# Substitutions in an antibody Fv modelled against a molybdopterin synthase sulfur carrier subunit

Target, the molybdopterin synthase sulfur carrier subunit of Brockia lithotrophica: MSASSVRVRLFSAVAERVGAREVEVPYREGITVGEIRSALAERYPEARDLWEVSAFAVDEAYASDEDPVSPGSLVAVIPPVSGG

Starting Fv, numbered sequentially along each chain: VH: DVQLQESGPSLVKPSQTLSLTCSVTGDSVDKNIWSWIRKFPGNRLEYMGFVNEDGLKIYNPSLKSRISITRDTSKNQYYLDLNSVTTEDTATYYCANGNRLYWGQGTLVTVSA VL: DIVLTQSPATLSVTPGNSVSLSCRASQSVGNYLHWYQQKSHESPRLLIKYANQLHSGIPSRFSGSGSGTDFTLSINSVETEDFGMYFCQQLLYPEPTFGGGTKLEIK

Computed backbone of the complex, before any changes:
Amino acid sequence: MSASSVRVRLFSAVAERVGAREVEVPYREGITVGEIRSALAERYPEARDLWEVSAFAVDEAYASDEDPVSPGSLVAVIPPVSGG
Amino acid sequence: DVQLQESGPSLVKPSQTLSLTCSVTGDSVDKNIWSWIRKFPGNRLEYMGFVNEDGLKIYNPSLKSRISITRDTSKNQYYLDLNSVTTEDTATYYCANGNRLYWGQGTLVTVSA
Amino acid sequence: DIVLTQSPATLSVTPGNSVSLSCRASQSVGNYLHWYQQKSHESPRLLIKYANQLHSGIPSRFSGSGSGTDFTLSINSVETEDFGMYFCQQLLYPEPTFGGGTKLEIK
Repeated sequence: MSASSVRVRLFSAVAERVGAREVEVPYREGITVGEIRSALAERYPEARDLWEVSAFAVDEAYASDEDPVSPGSLVAVIPPVSGG
Repeated sequence: DVQLQESGPSLVKPSQTLSLTCSVTGDSVDKNIWSWIRKFPGNRLEYMGFVNEDGLKIYNPSLKSRISITRDTSKNQYYLDLNSVTTEDTATYYCANGNRLYWGQGTLVTVSA
Repeated sequence: DIVLTQSPATLSVTPGNSVSLSCRASQSVGNYLHWYQQKSHESPRLLIKYANQLHSGIPSRFSGSGSGTDFTLSINSVETEDFGMYFCQQLLYPEPTFGGGTKLEIK
């Protein structure tokens, strides 16, 4: 059985630094937003300065690091919206 | 210059859906991020959510069960629908671009029987 | 939630004097904090970005300082057009939140 994954959409400066608009993080039962943030920071050090300051959303709602992520949920990483 | 203008009813009855339109000139709603923000009596501001250029919608979790933000690129408008309103939803509603450089004038919506 | 507490709630000042308005965050927001002005019956206007960057077109009598949890908006030599409400807003996760505001009024 293949390991499932969490789909993570990336925007703005985060997407530019990573070079992708969508990435995957390995899923495990009970995975939290904070664990996804940590996994992304470890795998994509080129955006190191952005992971801790970006908002995360799960299924169209802003989420806290303590929030669990279900299989099939879409995670979005939203860097600070002020561009200038 | 980007200009935003809210329009819609000023009075809504409890349990109904509050529906507002933001008309945008000087930029396209299919580019950038377009937000809704409301100001309650007593000056408390609440960020409600946005729609971005890809059609992604992200909402305040306190509103998730009853909010919808949509857009119509052919009319260069985006919309707020808030279902099942109560008197606690009485507020001035603003549309704003994603970096909040440009805000509409605001429209007061009163929820009253 | 990151709570922003603004003080004082009301500040009375004679035009020509200088004032400082405070915004305190419940946890560090780095420099991800904006200041807005809103006059009666007007749209909010961005004054200061990222704690201390004066927005284009804003008079130089406005300035911002601070980082982390303590932020200050300063107005040097207040003018009559400066009276109104002032809000801070943080841009860090989770969703953006705003302070309760400080009303600047004529003494």

All structures and binding effects described here are computed predictions, not measurements.

## CDR-L3 and the surroundings of target Ser82

Scoring of light-chain p.Pro94Leu against the target places its predicted binding below that of the reference, initially the starting Fv. In CDR-L3, the proline only grazes target Ala55, Tyr62 and Ala63, whereas the leucine packs against Ser64. Light-chain Tyr50 and Tyr93 gain hydrogen bonds to the backbone of target Val81 and Val53, respectively, while light-chain His34 loses its bond to target Ser82. The added contacts may not repay the loss of proline's restraint on the loop.

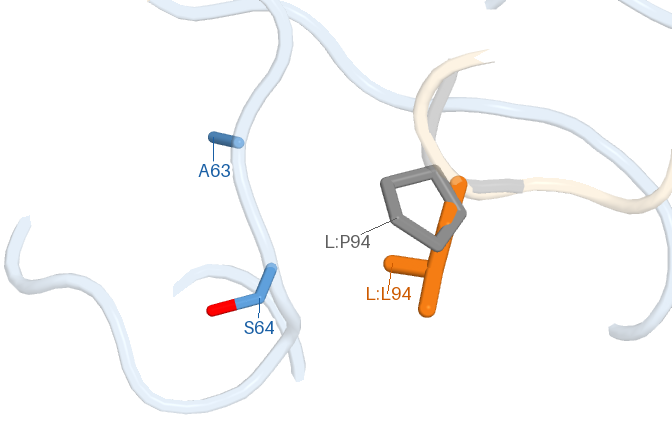
Light-chain p.Pro94Leu beside target Ala63 and Ser64, with the old side chain in gray, the new one in orange and target residues in blue. These views use one predicted model apiece and draw its polar contacts as dashes; a bond that most other predictions lack is treated as absent in the text.

Taken together, heavy-chain p.Ile33Val/light-chain p.His34Thr appear binding-neutral in the model. Heavy-chain residue 33, in CDR-H1, trades a faint contact with target Val81 for one with Ser82. In CDR-L1, the short threonine gives up the histidine's packing and hydrogen bond with target Ser82. Heavy-chain Arg100 gains a bond to the backbone of target Gly83, which may compensate, but the two effects cannot be separated. Neither substitution is kept.

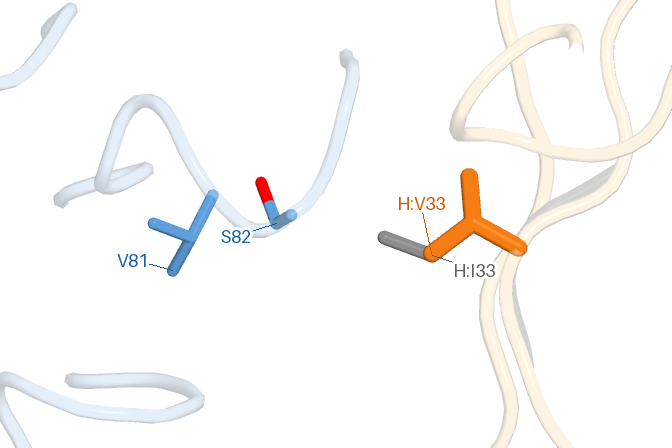
Heavy-chain p.Ile33Val beside target Val81 and Ser82.

## CDR-H2 and the target's strands and loops

The predicted effect of heavy-chain p.Tyr59Lys on affinity is detrimental. Both residues form backbone-to-backbone hydrogen bonds with target Glu60 and Tyr62 and pack against Glu60, and the lysine also reaches Ala61. Heavy-chain Pro61 gains contact with target Tyr62, but the bonds from heavy-chain Lys64 to the target Asp59 backbone and from light-chain His34 to target Ser82 disappear. Because the backbone pairing survives, the aromatic ring may matter for supporting the surrounding structure.

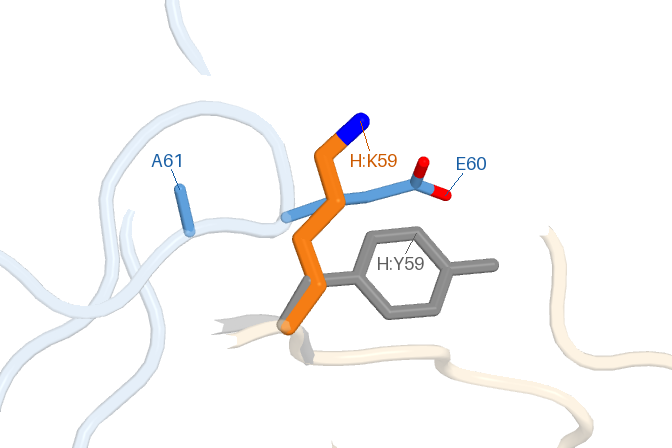
Heavy-chain p.Tyr59Lys beside target Glu60 and Ala61.

Computed scoring ranks heavy-chain p.Asp54Tyr below the reference. The aspartate forms a salt bridge with target Arg21, while the tyrosine packs against Arg21 and Phe11 without offering a charge. The light-chain His34 bond to target Ser82 is again absent. Aromatic packing seems a poor replacement for an ion pair on this basic patch.

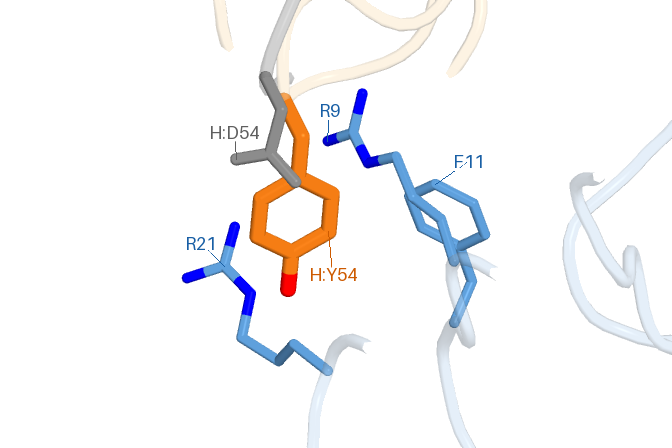
Heavy-chain p.Asp54Tyr beside target Arg9, Phe11 and Arg21.

On its own, heavy-chain p.Ile58Leu is predicted to disfavor binding strongly. The isoleucine sits among target Ala57, Glu60, Tyr62 and Ile78, and the mutant cannot be placed on the target with confidence, so its contacts are unknown. Leucine is similarly hydrophobic but branches one carbon farther from the backbone, which suggests that this site selects for shape.

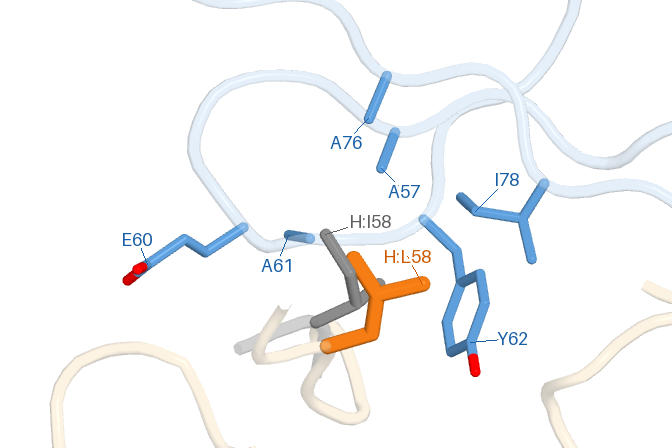
Heavy-chain p.Ile58Leu with target Ala57, Glu60, Ala61, Tyr62, Ala76 and Ile78.

For heavy-chain p.Lys57Asn, the expected effect on affinity is unfavorable. Either side chain makes only marginal contact with target Glu60. Heavy-chain Ile33 gains packing against target Ser82 as light-chain His34 loses its bond there. These contacts do not clearly explain the result, although removing a positive charge near an acidic target loop could weaken longer-range attraction.

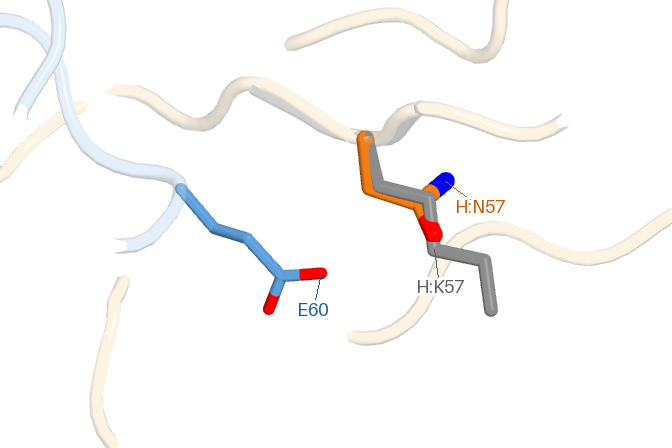
Heavy-chain p.Lys57Asn beside target Glu60.

Scoring of heavy-chain p.Asn52Lys puts its predicted binding far below the reference. The asparagine just brushes target Phe11, and the lysine packs against it. However, heavy-chain Phe50 loses target Ile78, heavy-chain Asp54 loses its salt bridge to target Arg21, and the light-chain His34 bond to target Ser82 goes too. The small polar asparagine may help to hold CDR-H2 in a shape that lets its neighbors engage.

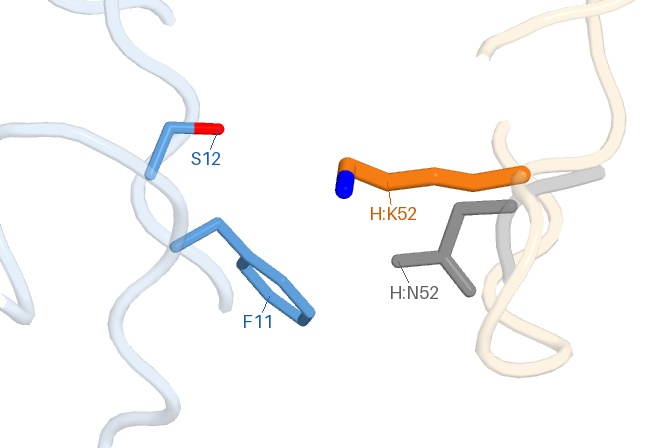
Heavy-chain p.Asn52Lys beside target Phe11 and Ser12.

## Light-chain loops facing the target's helices and Tyr62

Taken alone, light-chain p.Tyr32Val appears binding-neutral in the prediction and is not retained. Valine preserves the packing of this CDR-L1 position against target Val53 and Pro80, so a smaller hydrophobic group seems sufficient. Heavy-chain Ile33 gains contact with target Ser82, and light-chain His34 again loses its hydrogen bond. That loss therefore does not necessarily signal a predicted penalty.

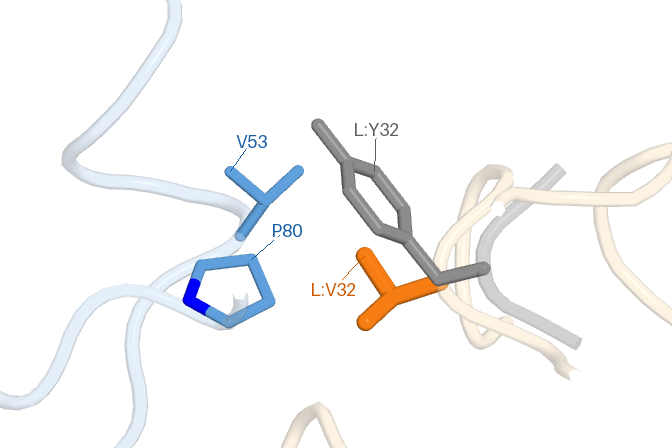
Light-chain p.Tyr32Val beside target Val53 and Pro80.

The modelled effect of light-chain p.Gly30Arg on affinity is beneficial, and this mutant becomes the reference. The CDR-L1 glycine has no persistent target contact, whereas the arginine forms a salt bridge with Glu52 in a target helix. A long cationic side chain plausibly brings an unused acidic partner within reach. The improvement comes despite loss of the light-chain His34 bond to target Ser82.

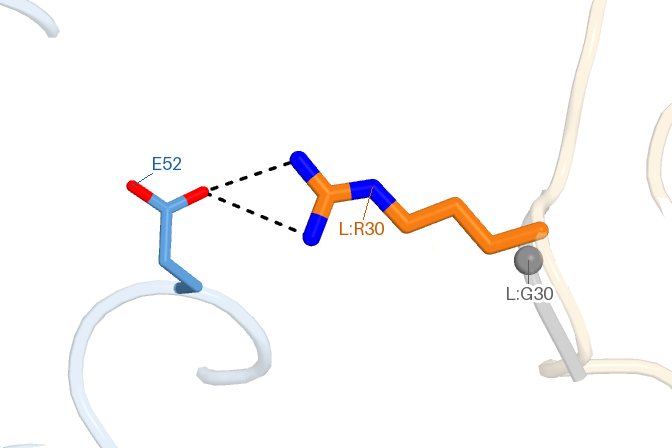
Light-chain p.Gly30Arg beside target Glu52, with the old binder superposed on the new pose.

Computed scoring places light-chain p.Glu95Phe level with the reference, which is unchanged. Both side chains pack against target Tyr62 from CDR-L3, but neighboring light-chain Pro96 loses its contact with that ring. The acidic group seems dispensable, and the phenylalanine may merely redistribute the packing.

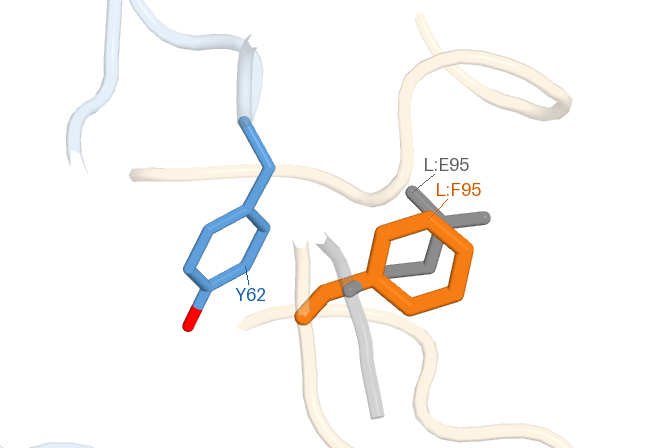
Light-chain p.Glu95Phe beside target Tyr62.

By itself, light-chain p.Tyr93Arg is predicted to favor binding, and it joins p.Gly30Arg in the reference. The tyrosine has no stable contact with the target. The arginine packs against target Arg37 and Ala55, donates a hydrogen bond to the Glu52 backbone and forms a salt bridge with Asp65. These interactions apparently outweigh any repulsion from the nearby positive charge of target Arg37.

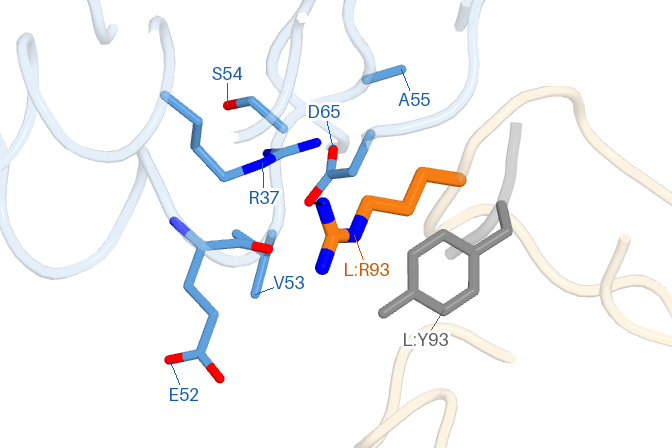
Light-chain p.Tyr93Arg with target Arg37, Glu52, Val53, Ser54, Ala55 and Asp65.

## CDR-H2 and CDR-L3 across the interface

The expected effect of heavy-chain p.Asp54Glu/light-chain p.Glu95Leu on affinity is beneficial, and both substitutions are carried forward. One methylene longer than aspartate, heavy-chain Glu54 keeps the salt bridge to target Arg21, adds another to Arg9 and packs against Phe11. Light-chain Leu95 maintains the contact with target Tyr62 using an uncharged side chain. Packing is lost between heavy-chain Tyr59 and target Glu60, and between light-chain Pro96 and target Tyr62. The second salt bridge is a plausible contributor, but neither substitution is tested alone, so the gain belongs to the pair.

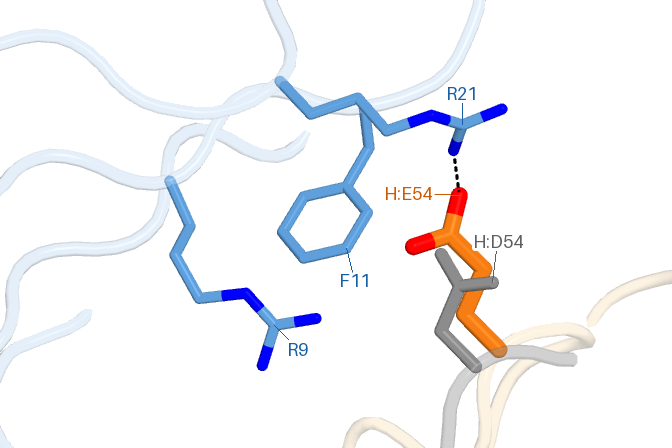
Heavy-chain p.Asp54Glu beside target Arg9, Phe11 and Arg21.

Scoring of heavy-chain p.Glu53Asp leaves predicted binding about equal to the reference, and the glutamate stays. It makes only a glancing contact with target Ser12, which the shorter aspartate does not sustain. With the charge conserved and so little contact at stake, length seems unimportant here.

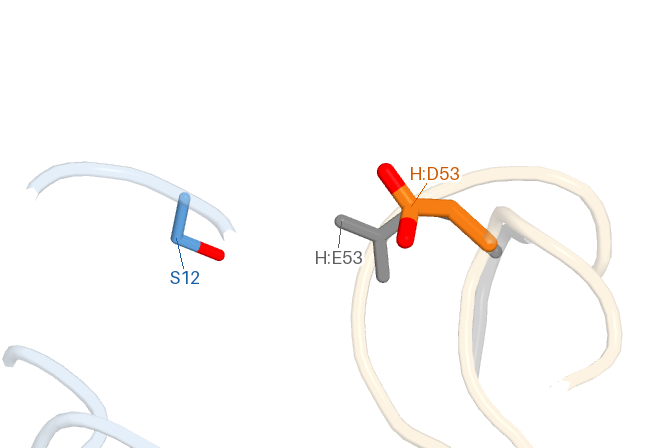
Heavy-chain p.Glu53Asp beside target Ser12.

In isolation, light-chain p.Leu92Tyr appears binding-neutral in the model and is not adopted. Both residues pack against target Val53. Heavy-chain Tyr59 regains its packing with target Glu60, while light-chain Arg93 contacts target Ser54 and recovers the Asp65 salt bridge, which is absent from the current reference. These additions bring no clear predicted advantage, and either an aliphatic or an aromatic group seems able to cover target Val53.

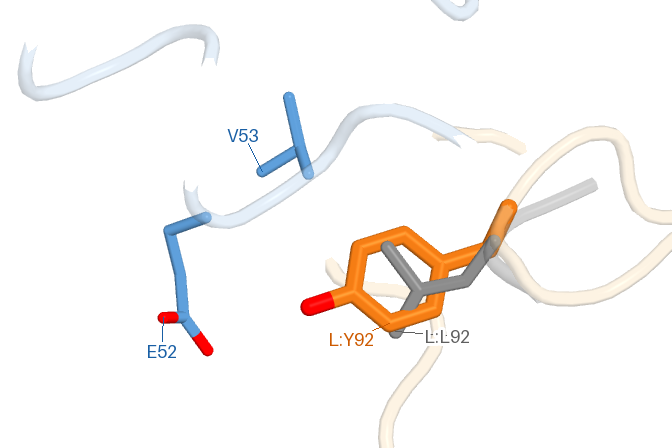
Light-chain p.Leu92Tyr beside target Glu52 and Val53.

For heavy-chain p.Tyr59Glu/light-chain p.Leu95Phe, the predicted effect on affinity is strongly detrimental. Heavy-chain residue 59 retains its backbone bonds to target Glu60 and Tyr62, and light-chain residue 95 still packs against Tyr62. Heavy-chain Lys57 and Pro61 gain contacts with target Glu60 and Tyr62, respectively, and light-chain Arg93 pairs with target Asp65. However, heavy-chain Glu54 loses target Phe11, and heavy-chain Lys64 loses its bond to the target Asp59 backbone, as it does with p.Tyr59Lys. Since light-chain Phe95 is tolerated in an earlier background, suspicion falls on the heavy-chain substitution, which removes the ring and adds an acid beside an acidic loop. The double mutant cannot establish this.

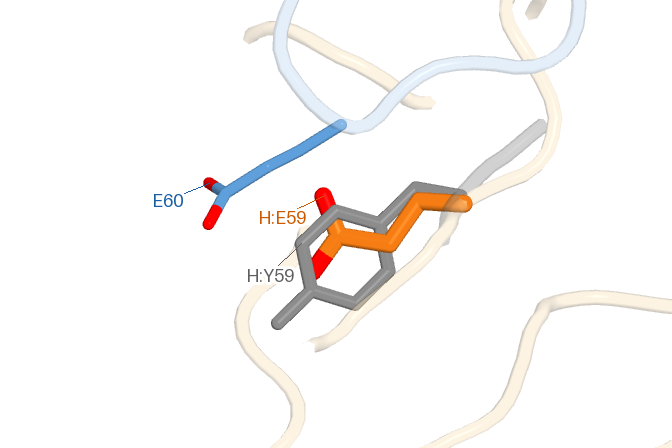
Heavy-chain p.Tyr59Glu beside target Glu60.

Computed scoring ranks the light-chain reversion p.Arg93Tyr below the reference. The tyrosine packs against target Val53 and Ala55, and light-chain Pro96 regains target Tyr62, but the arginine's packing against target Arg37 and its bond to the Glu52 backbone are lost. Arginine is thus preferred in two backgrounds, even when its salt bridge to target Asp65 is missing, which points to its reach and backbone hydrogen bond as useful features.

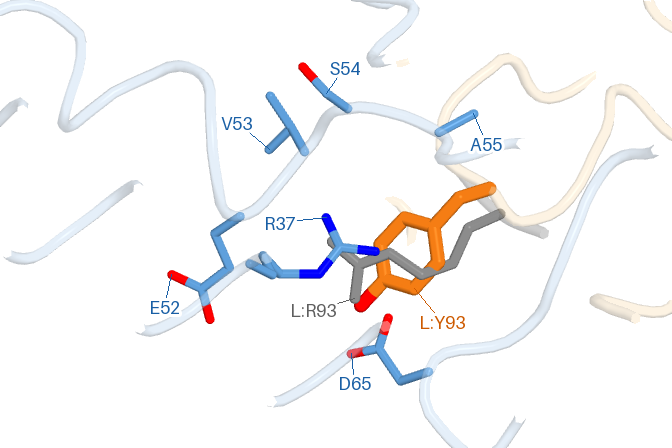
Light-chain p.Arg93Tyr with target Arg37, Glu52, Val53, Ser54, Ala55 and Asp65.

Taken on its own, heavy-chain p.Asn52Val is predicted to disfavor binding strongly. Valine packs against target Phe11 where asparagine scarcely reaches it, but heavy-chain Glu54 loses Phe11 and heavy-chain Ile58 loses target Ile78. Both a long charged residue and a short hydrophobic one therefore increase direct contact while disturbing their neighbors, consistent with a structural role for the asparagine.

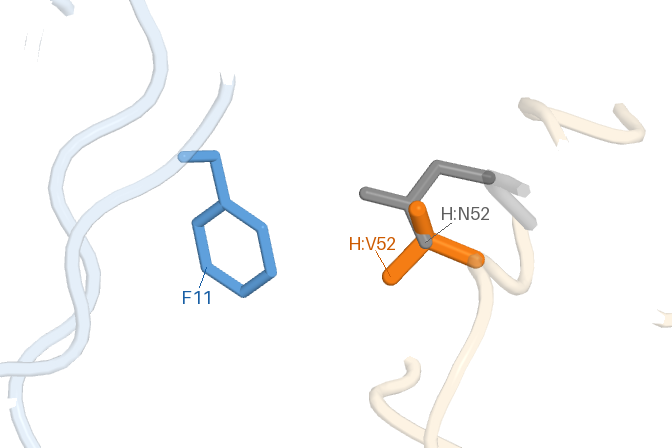
Heavy-chain p.Asn52Val beside target Phe11.

## The assembled interface

The best design carries heavy-chain p.Asp54Glu and light-chain p.Gly30Arg/p.Tyr93Arg/p.Glu95Leu. Its predicted binding is far better than that of the starting Fv, and its interface is modelled with confidence.

Final Fv: VH: DVQLQESGPSLVKPSQTLSLTCSVTGDSVDKNIWSWIRKFPGNRLEYMGFVNEEGLKIYNPSLKSRISITRDTSKNQYYLDLNSVTTEDTATYYCANGNRLYWGQGTLVTVSA VL: DIVLTQSPATLSVTPGNSVSLSCRASQSVRNYLHWYQQKSHESPRLLIKYANQLHSGIPSRFSGSGSGTDFTLSINSVETEDFGMYFCQQLLRPLPTFGGGTKLEIK

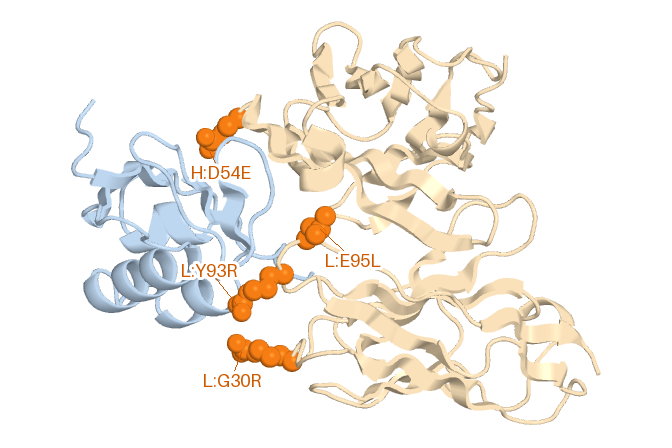
The whole final complex, with the target in pale blue, the binder in pale orange and side chains that differ from the start as orange spheres.

The predictions favor a conserved heavy-chain core. Tyr47, Phe50 and Ile58 pack around target Tyr62, the latter two also reach target Ile78, and Leu56 covers target Phe11. Heavy-chain Tyr59 pairs with the backbone of target Glu60 and Tyr62, while heavy-chain Lys64 bonds to that of target Asp59. Heavy-chain position 54 suits an acid, with glutamate spanning target Arg9 and Arg21.

On the light chain, the predictions favor arginine at positions 30 and 93, near the target's Glu52 helix. Their salt bridges vary between models: in the final complex, Arg30 packs against target Val53, and Arg93 packs against target Arg37 and bonds to the Glu52 backbone. Light-chain positions 32 and 92, over target Val53, and 95, against target Tyr62, accept either aliphatic or aromatic groups. Light-chain Tyr50 bonds to the target Val81 backbone, whereas the light-chain His34 bond to target Ser82 seems expendable.

The predictions argue against reshaping heavy-chain Ile58, replacing heavy-chain Asn52 to gain packing, putting a charge in place of heavy-chain Tyr59, or removing the charge at heavy-chain positions 54 or 57. Light-chain Pro94 is also better retained. Overall, they favor long charged side chains that reach available polar partners while leaving the CDR-H2 core in place.